# A minibinder for the aromatic surface of an Mrr domain protein

The binder covers a largely helical surface of its target, a restriction endonuclease type IV Mrr domain-containing protein. Several phenylalanines line this surface, alongside polar and charged side chains.

The target sequence, which may be one domain of the protein: MISNLKSEFIALTSLDPHKRGYAFQDFLVRLFDAFVLQPKKSFRIVGEEIDGSFDLNQDTYLMEAKWHAEQTAEADLLIFSGKVSGKAIWSRGLFVSYSGFTQQALKAFAVGKPTNLIGMDGQDIFFILEGRMTLQEAIIAKARRAAETNSFFTSVFELANH

The starting minibinder, 74 residues long: QSSADVLAENLPGSTLTPKKFVEFVRYMLESFTPEEKADFRKSLEDFLAEEKKKPGAEGQVARLELALEVLAEQ

Backbone model:
């Protein structure tokens, strides 16, 4: 299963950028399902849409996924953070950006700001698909680090610290 | 397309310190065949050429150059 997902992930890099975004979202659903996180595909709410959700340790996360050539900027994170905060029952979100996050985005969610989301990039996904850490372990470690430091993004490699 | 291409594509945006970045690249290369290392080198060179055209991409260029140095040590 993981080897098939790894091959699928690699194949996404050959897709046209317009198709790649939707294919990436579909891939993430299969990846999260393989790790038993009970993913749900996006729900359409008028003008506003959440790409998906998943369950971990009885918590529900809202999820957004992007695969652009450019890194995810602060504005996209603020929009997603607003969506997460607007769902009064859930305070957590996962933003998956294949190309990662700009330095400005990383600074915008620095120490002292409440963290309502965590980040994951393509490097993290690749590390997980290599079998170096499970997706559950990665999300738990990222959430703990965010709670302890208000850093929404710490790479899986650094969290593994091996 | 290969694992090497995916790795190369993700390196410019890495948040790791330079020391941790070198450790990461070495760690991932441990499992690469000579063919995968050749693919990785080509992909790094291709991305490097593109990043050098962009204003403000000095950090990304530095990451790609560092990865090439690590690969050359192999």

Every structure and binding outcome here comes from computation, with nothing measured. Each variant is made from and compared with the template, the best design so far. Residues belong to the binder unless labelled as the target's.

## Helix 2 and its surroundings

What does L7H + E23S + F24Q do to the starting design? Predicted affinity decreases sharply. In the template, L7 of helix 1 rests against target F126, while in helix 2, E23 meets target F157 and F24 meets target Q123 and F157. The variant cannot be placed reliably. Making two hydrophobic contact residues polar is a plausible cause, though no change is isolated.

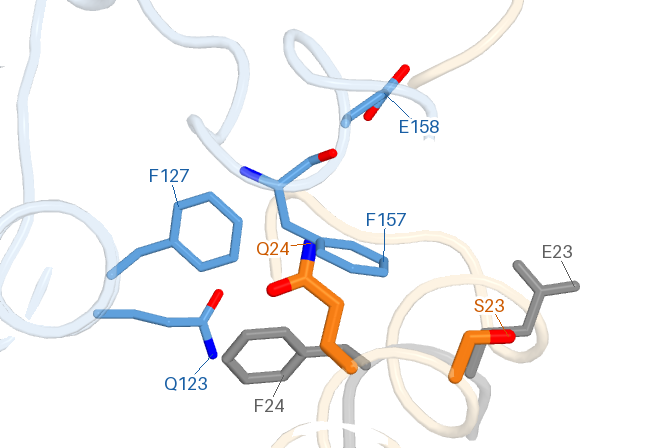
F24Q and E23S overlaid on the template's pose near target Q123, F127, F157 and E158, with old side chains gray, new ones orange and target residues blue. Here and below, any dashes link polar atoms that lie close in one sampled model; some don't hold up in repeat predictions, and the text doesn't count them.

Does S31A, further along helix 2, matter? Predicted affinity is essentially unchanged. Serine only grazes target E130 and R132, and alanine grazes just the arginine, so little seems to be at stake. S3 gains a hydrogen bond to target K6, but the template stays.

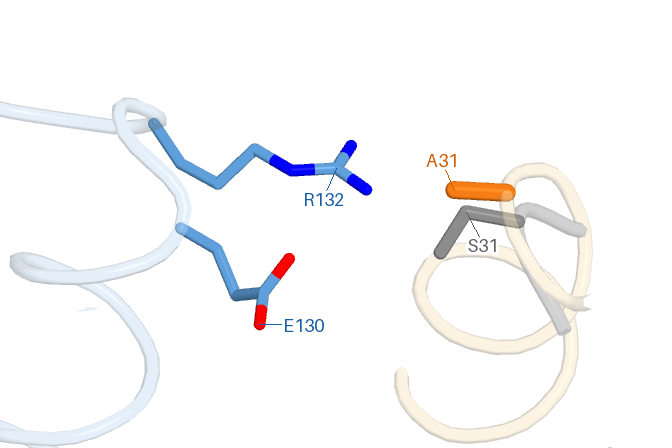
S31A beside target E130 and R132.

What follows from L16R, in the loop between helices 1 and 2? It is predicted to impair binding severely. Leucine lies against target F157, whereas the arginine variant has no dependable bound arrangement. A long, charged side chain probably covers this ring poorly.

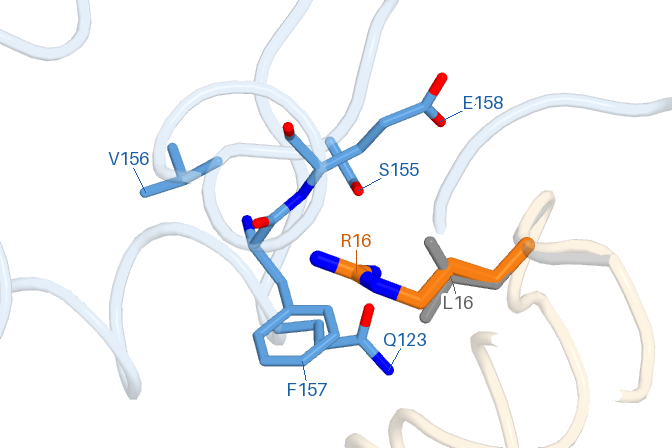
L16R overlaid on the template's pose near target Q123, S155, F157 and E158.

How does S2N + S3D + F24Y fare? The predicted effect is neutral, and the changes are not kept. Position 2 loses its faint touch on target I10, and position 3, formerly against target F126, brings a negative charge near target E130. Y24 keeps the contacts with target Q123 and F157 and adds target F127. The binder also shifts, and N10 trades its hydrogen bond to target Y98 for contact with target F9 and F126. Gains and losses may cancel.

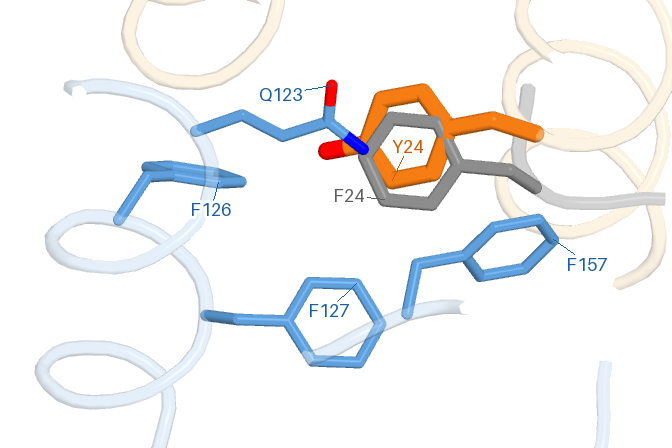
F24Y among target Q123, F126, F127 and F157.

What happens with L11M + G13A + F24I? The predicted effect is strongly negative, with no trustworthy placement of the binder. L11 and G13 only brush target Q123 and Q71, respectively, so losing the F24 ring beside target F157 is a natural suspect. However, replacing the loop glycine could also strain the backbone.

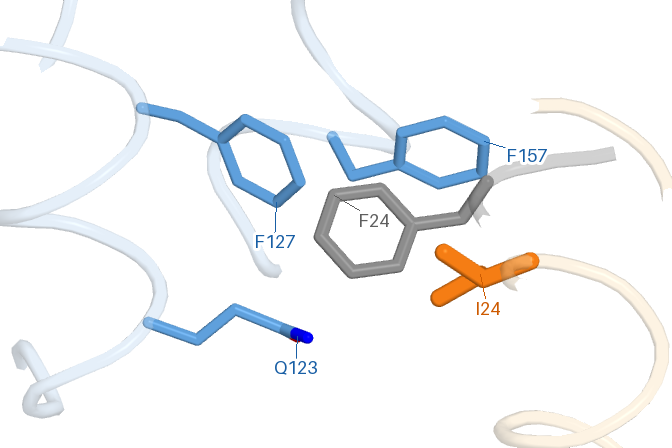
F24I with target Q123, F127 and F157.

How does helix 2 respond to Y27I? Predicted affinity holds about level, and the template keeps tyrosine. Y27 contacts target F127, R132 and F157 and hydrogen bonds to the arginine. Isoleucine retains target F157 and makes a backbone hydrogen bond to target R132, which suggests that this position can do without a ring.

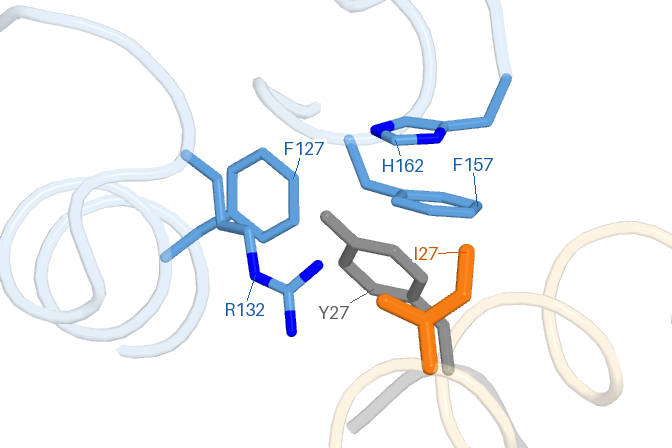
Y27I near target F127, R132, F157 and H162.

## Helix 1 and the patch around target Q123 and F126

What does S2N do alone? It has no appreciable predicted effect and is left behind. Both side chains, just ahead of helix 1, merely skim target I10. A hydrogen bond from S3 to target K6 appears again without evident benefit.

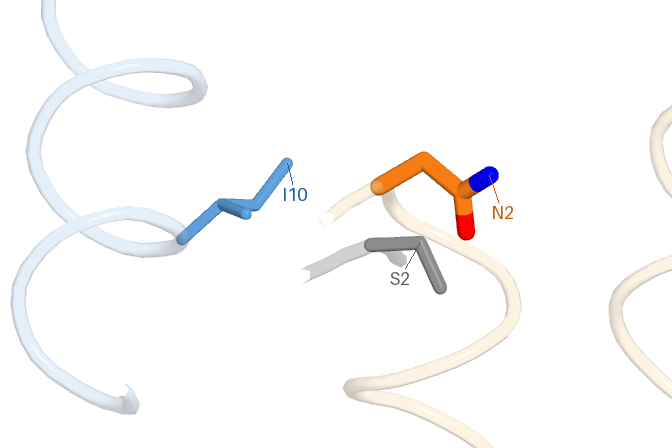
S2N next to target I10.

What comes of N10I in helix 1? Predicted affinity increases greatly, and this variant becomes the template. Asparagine hydrogen bonds to target Y98 and touches target Q123. Isoleucine gives up that bond but nestles among target Y98, G122, Q123 and F126. In the adjoining loop, new hydrogen bonds link the G13 backbone to target Q71 and S14 to target Q123. Covering this partly aromatic site with a nonpolar side chain appears to be worth more than the lost bond.

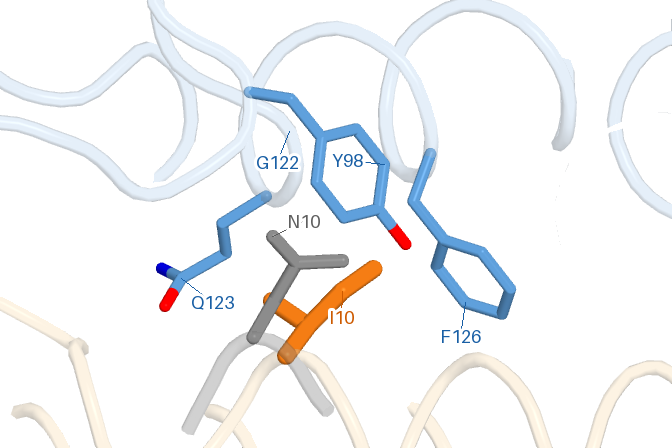
N10I among target Y98, G122, Q123 and F126.

With N10I in place, what does F24M do? It is predicted to impair binding, so F24 stays. The ring spans target Q123, F127 and F157, while methionine reaches only the phenylalanines, and M28 loses contact with target E130. This change isolates position 24 and suggests that a broad, rigid ring fits better than a flexible hydrophobic chain.

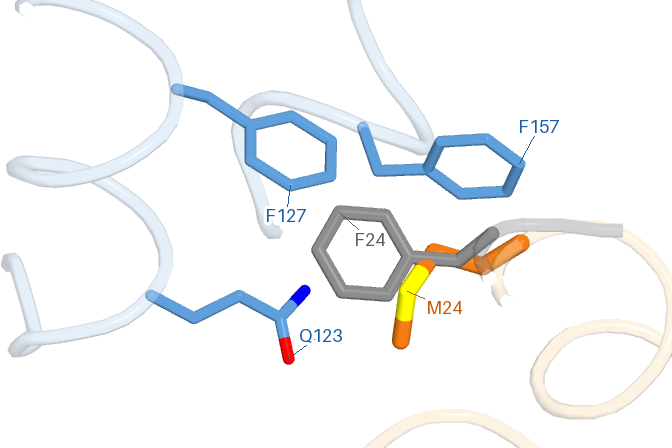
F24M beside target Q123, F127 and F157.

What is the result of S3I + L7F + E9D, all in helix 1? The predicted effect is positive, and all three enter the template. Where serine meets only target F126, I3 also reaches target K6, I10 and E130. F7 lies against target F126, as leucine does, and D9 preserves the hydrogen bond to target Y98 while also resting against that residue. Elsewhere, M28 gains target R132, and the binder's V6 and I10 lose target F126. Wider nonpolar coverage and pairing of rings may both help, but the credit cannot be divided.

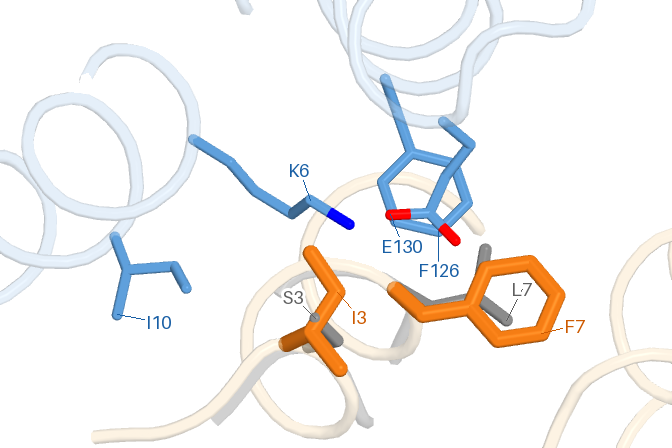
S3I and L7F near target K6, I10, F126 and E130.

How does the new template take D9Y? Predicted affinity falls steeply, and D9 is retained. Tyrosine contacts target W67 and Y98, and the binder's I10 regains target F126, but the aspartate's hydrogen bond to target Y98 disappears. Both acidic residues seen here make that bond, so it or the negative charge may matter more than added aromatic surface.

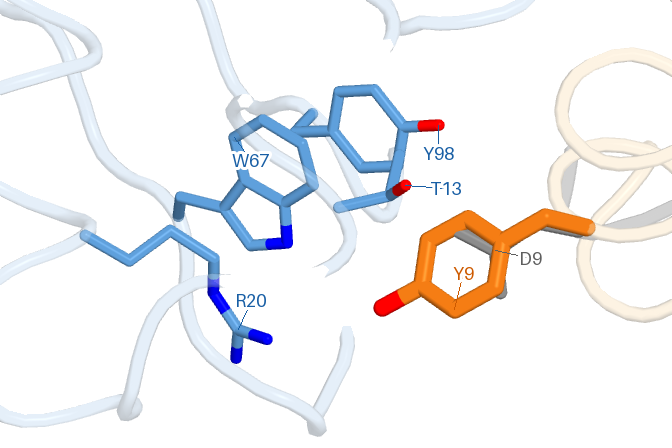
D9Y with target T13, R20, W67 and Y98.

And F7I? This change is predicted to impair binding greatly. Isoleucine still touches target F126, but I3 loses target E130, and both F24 and M28 lose target F127. Position 7 may help seat both helices, a job that a smaller side chain branched close to the backbone could do poorly.

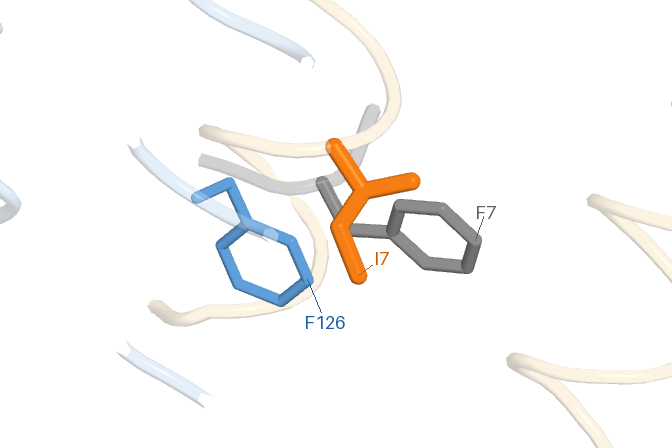
F7I beside target F126.

## The connecting loop and its flanking helices

What does G13N do in the loop? It is predicted to improve binding and is carried forward. Glycine offers target Q71 a backbone hydrogen bond. Asparagine instead lies against that residue and hydrogen bonds to the backbone of target S99, while the binder's I10 recovers target F126. A short amide side chain plausibly fastens the loop to this polar edge.

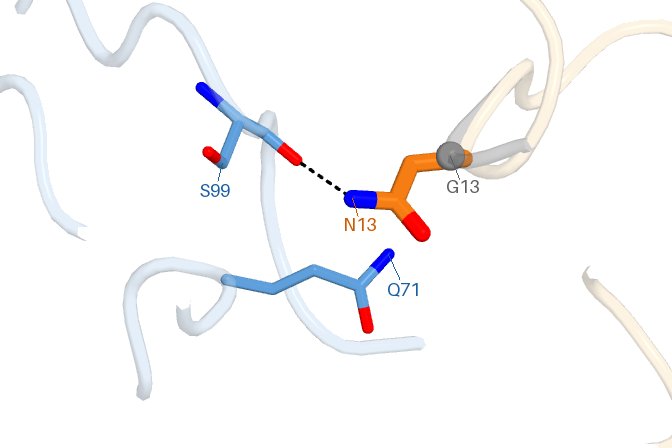
G13N near target Q71 and S99.

What happens when F7Y adds a hydroxyl to the ring in helix 1? The predicted effect is large and negative. Contact with target F126 persists and Y27 gains a hydrogen bond to target R132, but I3 loses target K6 and E130, and N13 loses its bond to target S99. The hydroxyl may be awkward to accommodate, nudging other residues out of position.

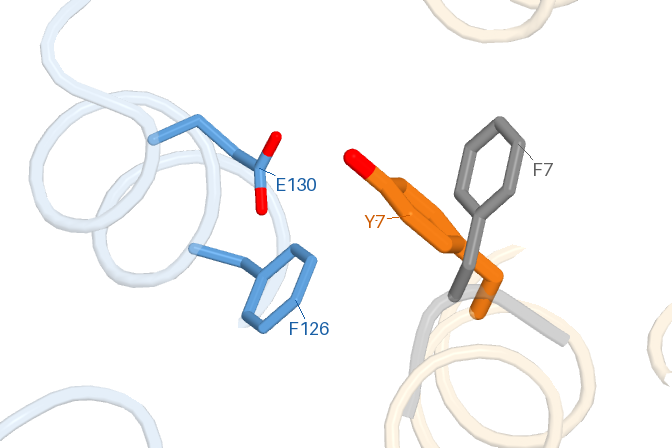
F7Y with target F126 and E130.

Does shortening an acidic side chain in helix 2, through E23D, make a difference? Predicted affinity scarcely moves, and E23 remains. Either residue touches target F157, so the exact length seems unimportant.

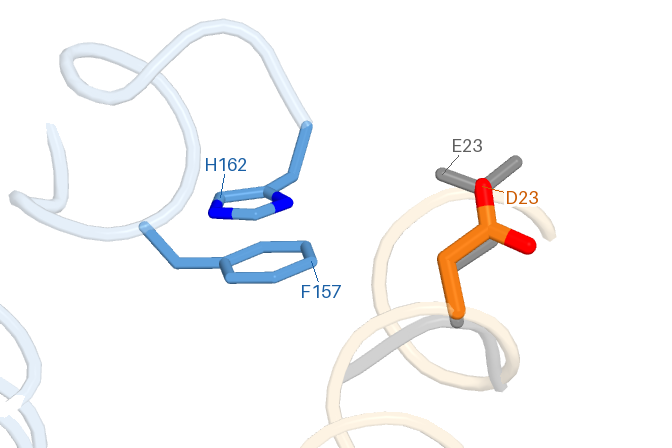
E23D near target F157 and H162.

What about V6A + F7A + F24L? Predicted affinity decreases markedly, and the template stands. V6 sits against target F9 and I10, whereas alanine only skims target I10, T13 and F126. A7 and L24 keep their predecessors' partners with smaller side chains. I3 loses target K6 and E130, and M28 also loses the latter. Reduced hydrophobic bulk probably loosens the fit, though each change's share is unknown.

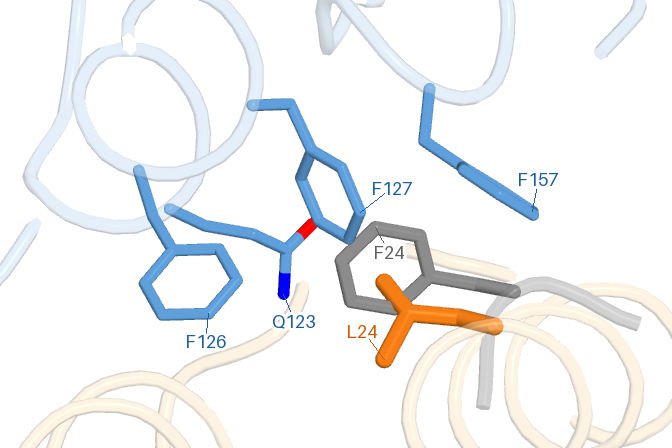
F24L among target Q123, F126, F127 and F157.

## The whole interface

The best design carries S3I + L7F + E9D + N10I + G13N. Its interface is modelled with confidence, and its predicted binding is far better than the starting design's.

Its sequence: QSIADVFADILPNSTLTPKKFVEFVRYMLESFTPEEKADFRKSLEDFLAEEKKKPGAEGQVARLELALEVLAEQ

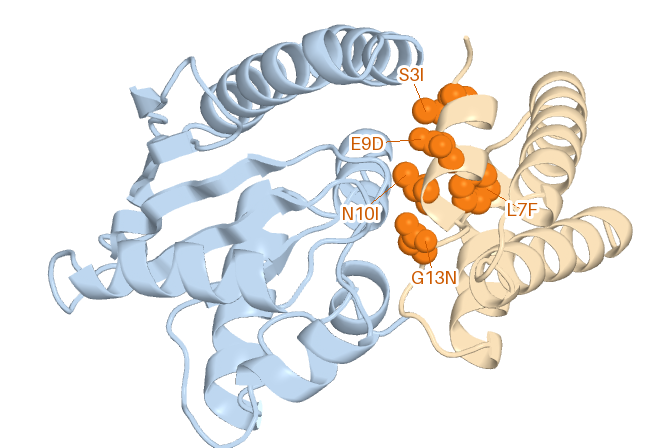
The final complex, with the target pale blue, the binder pale orange and side chains that differ from the start as orange spheres.

The predictions favor a hydrophobic face over target F126, F127 and F157. The clearest preferences are isoleucine at binder position 10 and phenylalanine at 7 and 24, although tyrosine at 24 is tolerated in one combination. Leucine suits position 16. Nonpolar I3 and V6 extend the face toward target I10, but their support comes only from combined changes.

At the edge, the predictions favor an acidic residue at 9 for target Y98 and asparagine at 13 for the backbone of target S99. Positions 2, 23, 27 and 31 tolerate the single changes tried. The predictions argue against arginine at 16, tyrosine at 7 or 9, and replacing the rings at 7 and 24 with smaller side chains, even ones that still reach the target's phenylalanines.